# A minibinder against an Isosphaeraceae carbonic anhydrase

The target was a carbonic anhydrase from Isosphaeraceae, or possibly one domain of it. Its site comprised a β-strand, the preceding loop and a neighbouring helix bearing both nonpolar and charged side chains.

Target sequence: MAADRQLDQYLKSVIDPMLKEDGDKVLLLSCIDLRFPNRIIDTMDGLGYRGKYYHLAMAGASHAARHNAEWTATFEQHLDFAVAEGHVKGVIILDHMDCKAYELYENVPPNSEEERLRHIEVASSVAIAVVERHPTLAGYVHAYLMPKELTEEIAHA

Starting binder, 73 residues: NIELSFNFDKRFAALVILALKRAGAKDVSEDLVDDPEKLAKLYQKMKKEGKKVIDKEFIEENLEFFEEIFEPQ

Computed backbone of the complex, before any changes:
């Protein structure tokens, strides 16, 4: 309940400044975890952002952007396209706790403090890489970690 | 219950500067808070050199600042 409202409030607070002109969009990077797609779409629709974002789903969200050369290049090519052709003015990295990709590839126990710290580490690294590649996005790269309480609530809905 | 709410703003830039200095970067000016492109390039250069800049240890030592930066506004 409270975690739901925090996600909605967060997204609104960071997206509104990105959408200054007609045609401005955001790029949303999230995980392929099947628990979340409908909730993410419902949240974005409820906030009035239908048609205002491109949705890139890759395993592990932030992790995917640094997983290996191939996944990193895929993320970078989509980012480049979104900026050059999609009028993207900001990036939202939407990580979640209890992420299988983090368990398998970042070697952290699921739902642990280690996982939370690794999300912070990886999301920080990806945000810096995005700004290096597209300096005009500085100040408009945001990350959110859906806490385990929200991921559990969504999973049982 | 700390949500990761992150923006590459001056607060995060200051934290990156601290991490770079701790990792041994030379000539890291506080003025870099106003130059995120140069700051990001320096960070990536250090990473390519194999330095651990923002790692688990740094985050744990500075957890209060990370949590403060990453809280929703």
């Amino acid at each position: 309940m409270a975690a739901d409202r925090q996600l909605d409030q967060y997204l609104k607070s960071v997206i509104d400044p990105m959408l200054k002109e007609d045609g401005d969009k955001v790029l949303l990077l999230s995980c392929i975890d099947l628990r979340f797609p409908n909730r993410i779409i419902d949240t974005m629709d409820g906030l009035g952002y239908r048609g205002k974002y491109y949705h890139l789903a890759m395993a592990g969200a932030s992790h995917a952007a640094r997983h290996n050369a191939e996944w990193t290049a895929t993320f970078e090519q989509h980012l480049d396209f979104a900026v050059a052709e999609g009028h993207v003015k900001g990036v939202i990295i939407l990580d979640h706790m209890d992420c299988k990709a983090y368990e398998l590839y970042e070697n952290v126990p699921p739902n642990s403090e280690e996982e939370r710290l690794r999300h912070i580490e990886v999301a920080s690294s990806v945000a810096i890489a995005v700004v290096e590649r597209h300096p005009t996005l500085a100040g408009y790269v945001h990350a959110y970690l859906m806490p385990k309480e929200l991921t559990e609530e969504i999973a049982h809905a | 219950n700390i949500e990761l709410s992150f923006n590459f703003d001056k607060r995060f830039a200051a934290l990156v500067i601290l991490a770079l200095k701790r990792a041994g970067a030379k000539d890291v000016s506080e003025d870099l808070v106003d130059d995120p492109e140069k700051l990001a390039k320096l960070y990536q250069k250090m990473k390519k050199e194999g330095k651990k800049v923002i790692d688990k240890e740094f985050i744990e030592e500075n957890l209060e600042f990370f949590e403060e930066i990453f809280e929703p506004q």

All structures were computed, and each change in binding reflects how a model judged that mutant's interface, with nothing measured. Each mutant was compared with the parent sequence, meaning the best design up to that point.

## The first strand and its loop

The first mutant combined F6W and K41F. Binder Phe6 lay against target Ala127, His142 and Ala143, while binder Lys41 touched target Glu132. The result was a large predicted loss. No reliable binding arrangement emerged. Tryptophan may have been too bulky for the space between the target's helix and strand, but the edits were not separated.

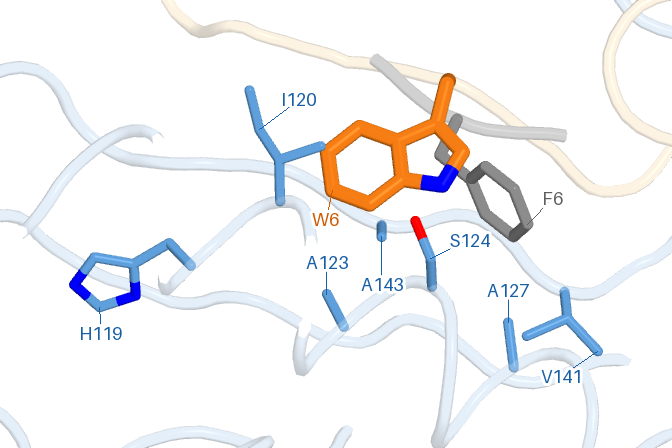
F6W near target Ala123, Ala127 and Ala143, with the old side chain gray, the new one orange and target residues blue. The close-ups each come from a single predicted structure, whose polar contacts are dashed; the description keeps to bonds found in a majority of the models.

F8N was paired with K41E. The binder's Phe8 ring rested on target Ile128 and Val131, near the contact between binder Lys41 and target Glu132. Predicted affinity fell sharply, and the binder's placement became uncertain. Losing a nonpolar ring or bringing two carboxylates together could each have been responsible.

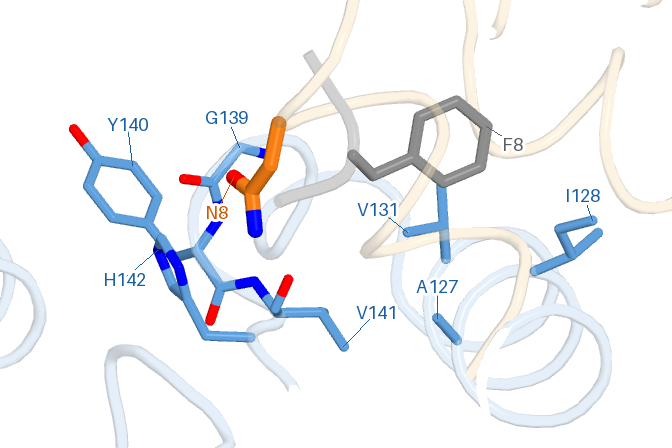
F8N overlaid on the parent pose, near target Ile128, Val131 and Gly139.

## The helical face

P36F and A40T both altered the binder's third helix, where Pro36 met target Ala138 and Ala40 met target Ile128, Val131 and Glu132. The pair was predicted to be severely damaging. With no dependable complex to inspect, crowding by the larger side chains was only a possible explanation.

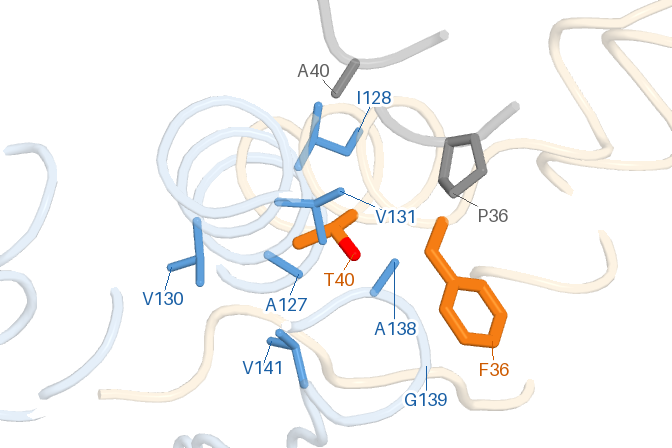
P36F and A40T overlaid on the parent pose, near target Ile128, Val131 and Ala138.

Another mutant carried A40M and K47R. Binder Ala40 faced the target helix around Val131, and binder Lys47 sat near the similarly charged target Arg66. It was predicted to bind far more weakly and could not be placed reliably. Methionine may have needed too much room, while arginine kept the positive charge.

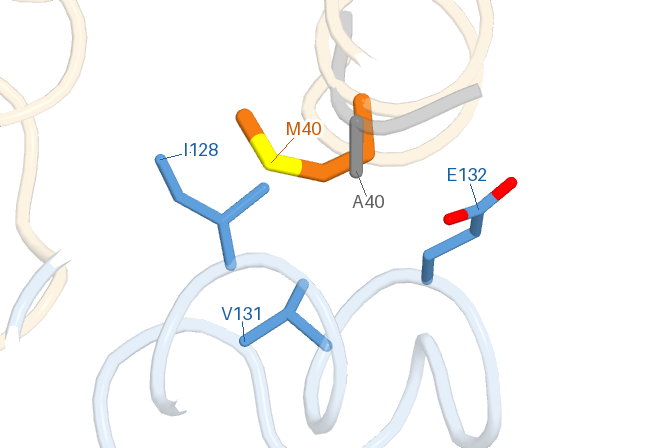
A40M beside target Ile128, Val131 and Glu132.

K41S came with I59N. Binder Lys41 contacted target Glu132, and Ile59, on the binder's fourth helix, leaned against target Ile120 and Glu121. A large predicted loss followed, leaving the new contacts unclear. Asparagine would probably cover the target's isoleucine poorly, although removing the lysine might also have mattered.

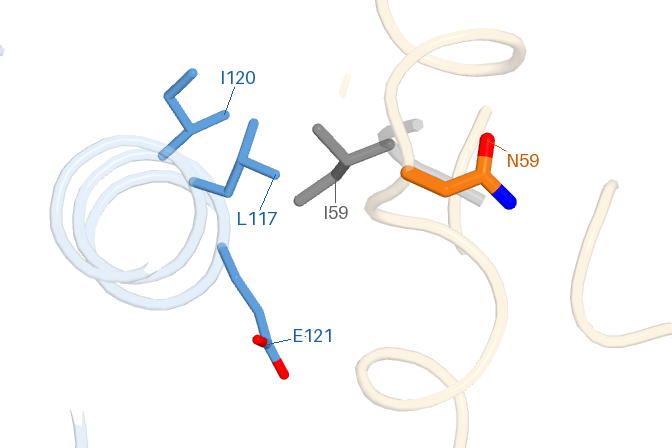
I59N overlaid on the parent pose, near target Leu117, Ile120 and Glu121.

R11P and K56I were made together. Binder Arg11 had no consistent target partner, and binder Lys56 only grazed target Glu114 and Glu121. Predicted affinity rose, and both edits entered the parent sequence. Binder Ile56 settled against target Leu117, Arg118 and Glu121, whereas binder Pro11 made no lasting contact. Isoleucine plausibly suited the leucine and the hydrocarbon stems of its charged neighbours, but an effect of proline on the binder's shape could not be excluded.

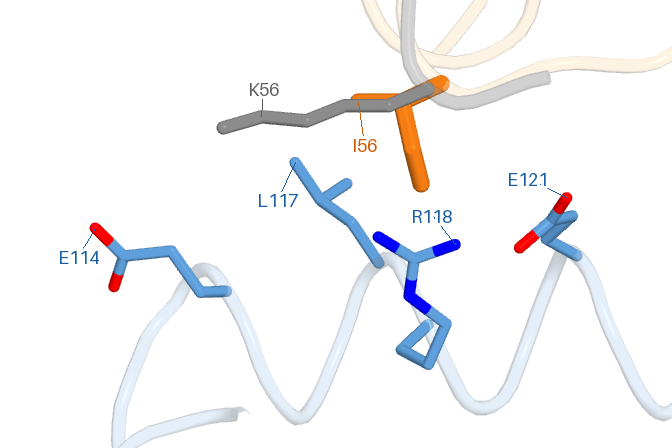
K56I among target Glu114, Leu117, Arg118 and Glu121.

## Along the target's strand, helix and loop

N7K changed a binder strand residue that touched target His142. This gave a predicted gain and was carried forward. Lysine touched the same histidine, but the binder shifted and its Phe70 lost contact with target Ile120. These contacts did not explain the gain.

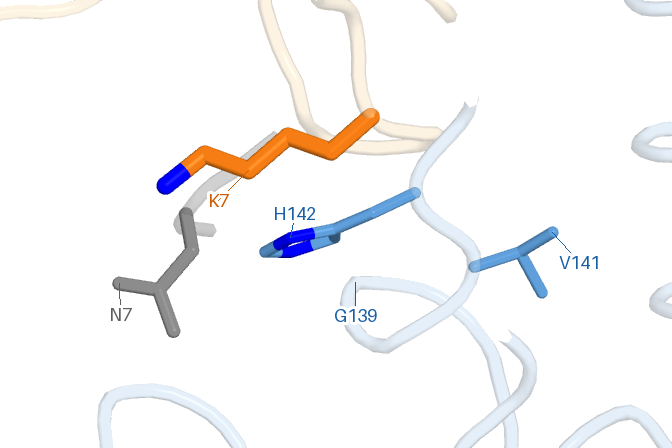
N7K near target Gly139, Val141 and His142, with the old binder overlaid on the new pose.

I54F replaced a binder loop residue resting on target Ser124. The mutant was predicted to bind more weakly. The new ring only brushed target Glu121, suggesting that it fitted less well than the compact isoleucine. A new salt bridge between binder Lys7 and target Asp16 apparently did not compensate.

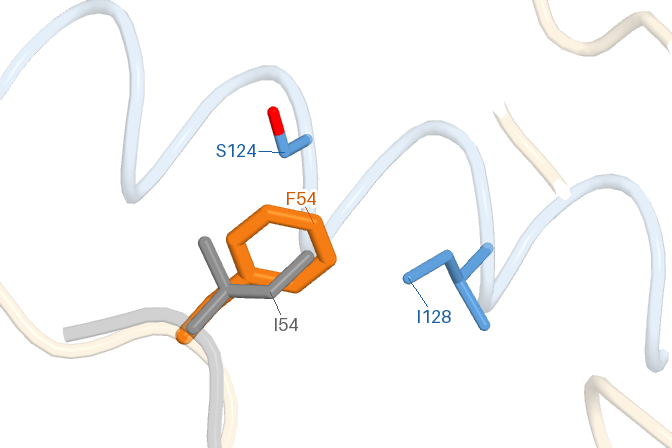
I54F with target Ser124 and Ile128.

Y43N exchanged the binder tyrosine lying against target Ile128 for asparagine. Predicted affinity dropped steeply, and no trustworthy pose remained. A short polar amide probably could not replace the ring's broad cover over that isoleucine.

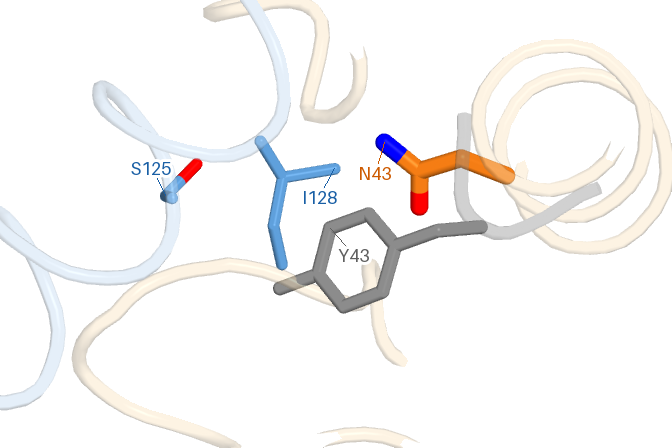
Y43N overlaid on the parent pose, near target Ser125 and Ile128.

P36E altered the binder proline touching target Ala138. It was predicted to be highly damaging, with the binding geometry unresolved. Considered with the earlier phenylalanine mutant, this suggested a need for proline's compact shape or backbone rigidity.

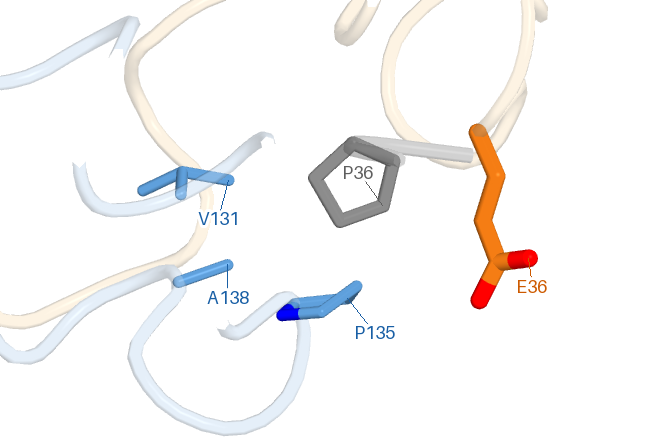
P36E overlaid on the parent pose, near target Val131, Pro135 and Ala138.

I2L was combined with F8Y. Binder Ile2 touched target Thr43 and Tyr144. Binder Phe8 contacted target Ile128 and Val131, with backbone hydrogen bonds to target Gly139 and Val141. The predicted loss was large. In a shifted pose, both positions kept their partners, while the leucine added target Met146 and the tyrosine added target Ala127. Contacts alone did not account for the loss, though burying the tyrosine hydroxyl may have been costly.

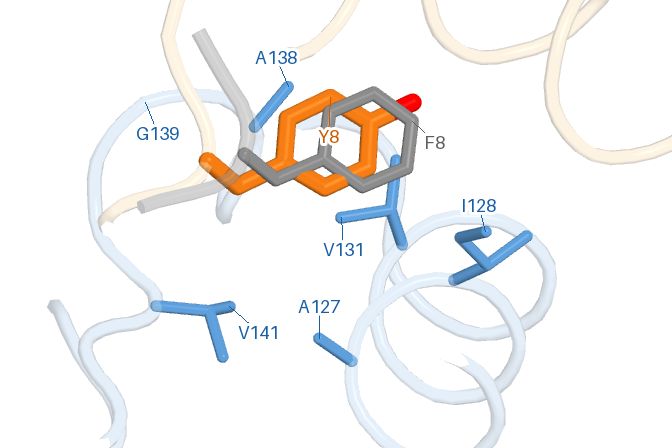
F8Y near target Ala127, Ile128, Val131 and Val141.

## The charged edge

L63K fell on the binder's fourth helix, where leucine made only glancing contact with target Glu113, Arg116, Leu117 and Ile120. The mutant was predicted to bind more tightly and became the parent sequence. The lysine formed a salt bridge with target Glu113, which likely outweighed repulsion from nearby target Arg116.

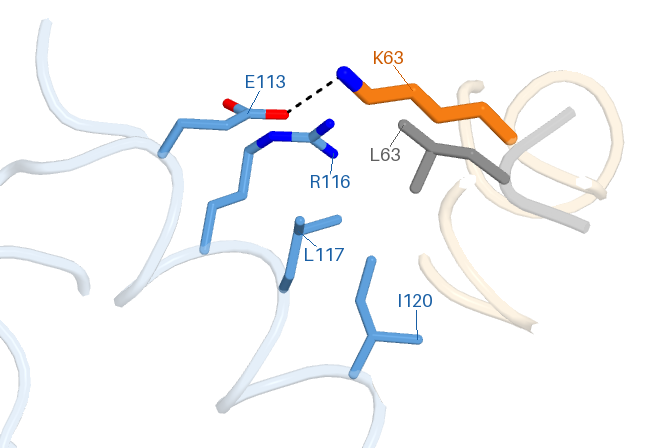
L63K with target Glu113, Arg116, Leu117 and Ile120.

## The paired strands and adjoining pocket

F8Y was then tested alone. In this parent sequence, binder Phe8 nestled among target Ala127, Ile128, Val131 and Val141. Predicted affinity fell by a wide margin. Tyrosine kept the backbone hydrogen bonds but lost the packing against target Val141, while binder Ala40 gained contact with target Ile128. Since only a hydroxyl had been added, the pocket probably lacked the room or polar partner to accommodate it.

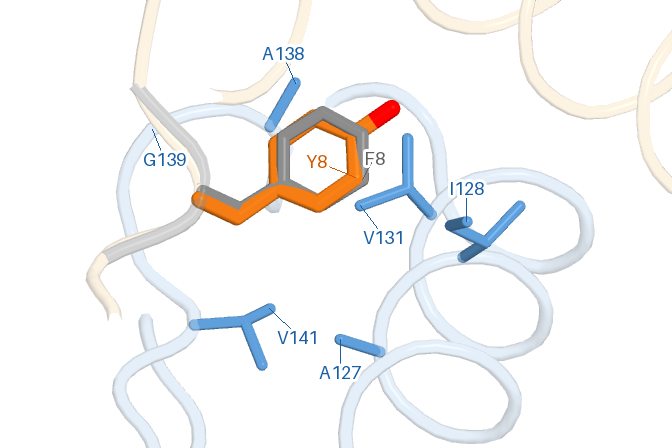
F8Y among target Ala127, Ile128, Val131, Ala138 and Val141.

L4F and F6L swapped two side chains on the binder's strand. Leu4 touched target Tyr144, and Phe6 touched target Ala123, Ser124, Ala127 and Ala143. The swap brought a predicted loss. Binder Phe4 reached target His119, Ile120, Ala123, Ala143 and Leu145, forming a backbone hydrogen bond with the last, but binder Leu6 packed only against target Ser124. The pose moved, and binder Ser5 lost its backbone hydrogen bond to target Ala143. The relocated ring may have disturbed the strand pairing without replacing the original ring's fit.

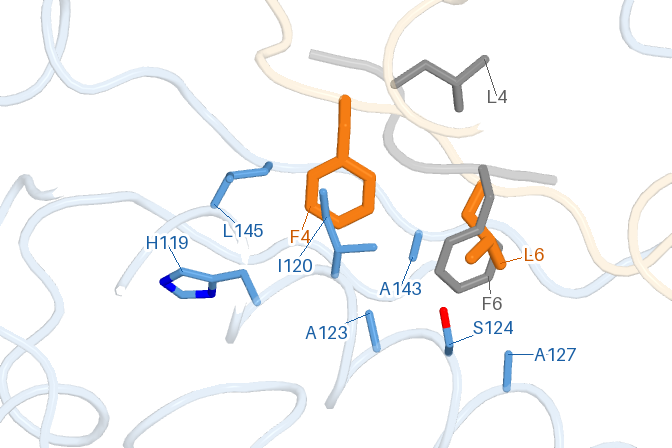
L4F and F6L near target Ile120, Ala123, Ser124, Ala143 and Leu145.

L4F was also paired with F8Y, replacing the binder leucine beside target Tyr144 and the ring in the target's Ile128 and Val131 pocket. This mutant was predicted to bind much more weakly. Binder Phe4 again reached the target helix, the pose shifted, and the bond from binder Ser5 to target Ala143 disappeared. Binder Tyr8 again lacked packing against target Val141, and its earlier result suggested it could explain much of the loss.

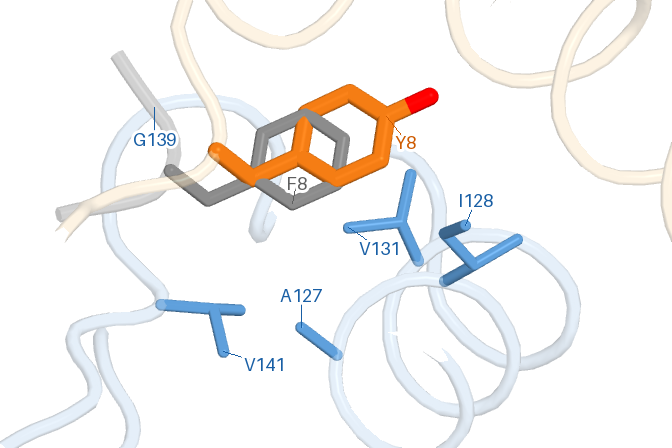
F8Y beside target Ala127, Ile128, Val131 and Gly139.

F6L with F8Y changed the binder rings lying against target Ala123 and Ala143, and target Ile128 and Val131, respectively. The combination was predicted to be strongly damaging and yielded no convincing complex. An underfilled space at binder position 6 may have compounded the cost of the hydroxyl at position 8.

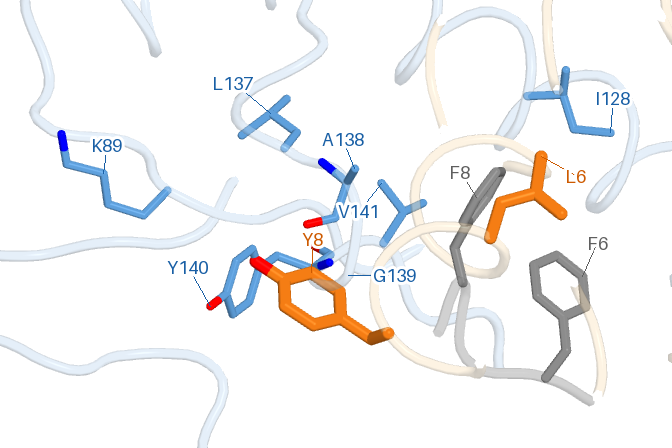
F6L and F8Y overlaid on the parent pose, near target Ile128, Gly139, Tyr140 and Val141.

## The whole interface

The best design carried R11P, K56I, N7K and L63K, and was predicted to bind far more tightly than the start, with a confidently modelled interface.

Final sequence: NIELSFKFDKPFAALVILALKRAGAKDVSEDLVDDPEKLAKLYQKMKKEGKKVIDIEFIEENKEFFEEIFEPQ

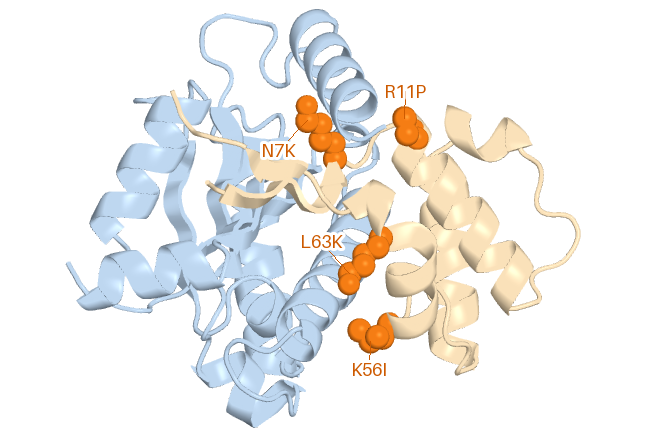
The final complex, with the target pale blue, the binder pale orange and side chains that differ from the start as orange spheres.

The predictions favored a binder strand hydrogen-bonded to the target's backbone from Gly139 to Leu145, with phenylalanines at binder positions 6 and 8 filling the space beside the target helix. The evidence was clearest for Phe8, as Phe6 was only changed alongside other residues. Elsewhere on the binder, they favored proline at 36 against target Ala138, tyrosine at 43 over target Ile128, and isoleucine at 54 beside target Ser124. Paired edits gave more tentative support for a small residue at 40, lysine at 41, and branched nonpolar side chains at 56 and 59.

Lysine was predicted to be advantageous at binder position 63, within reach of target Glu113, and for unclear reasons at position 7. The predictions argued against polar groups at binder position 8, glutamate at 36, a short amide at 43, a bulky ring at 54, and moving the strand's ring from 6 to 4, even where a mutant gained new contacts.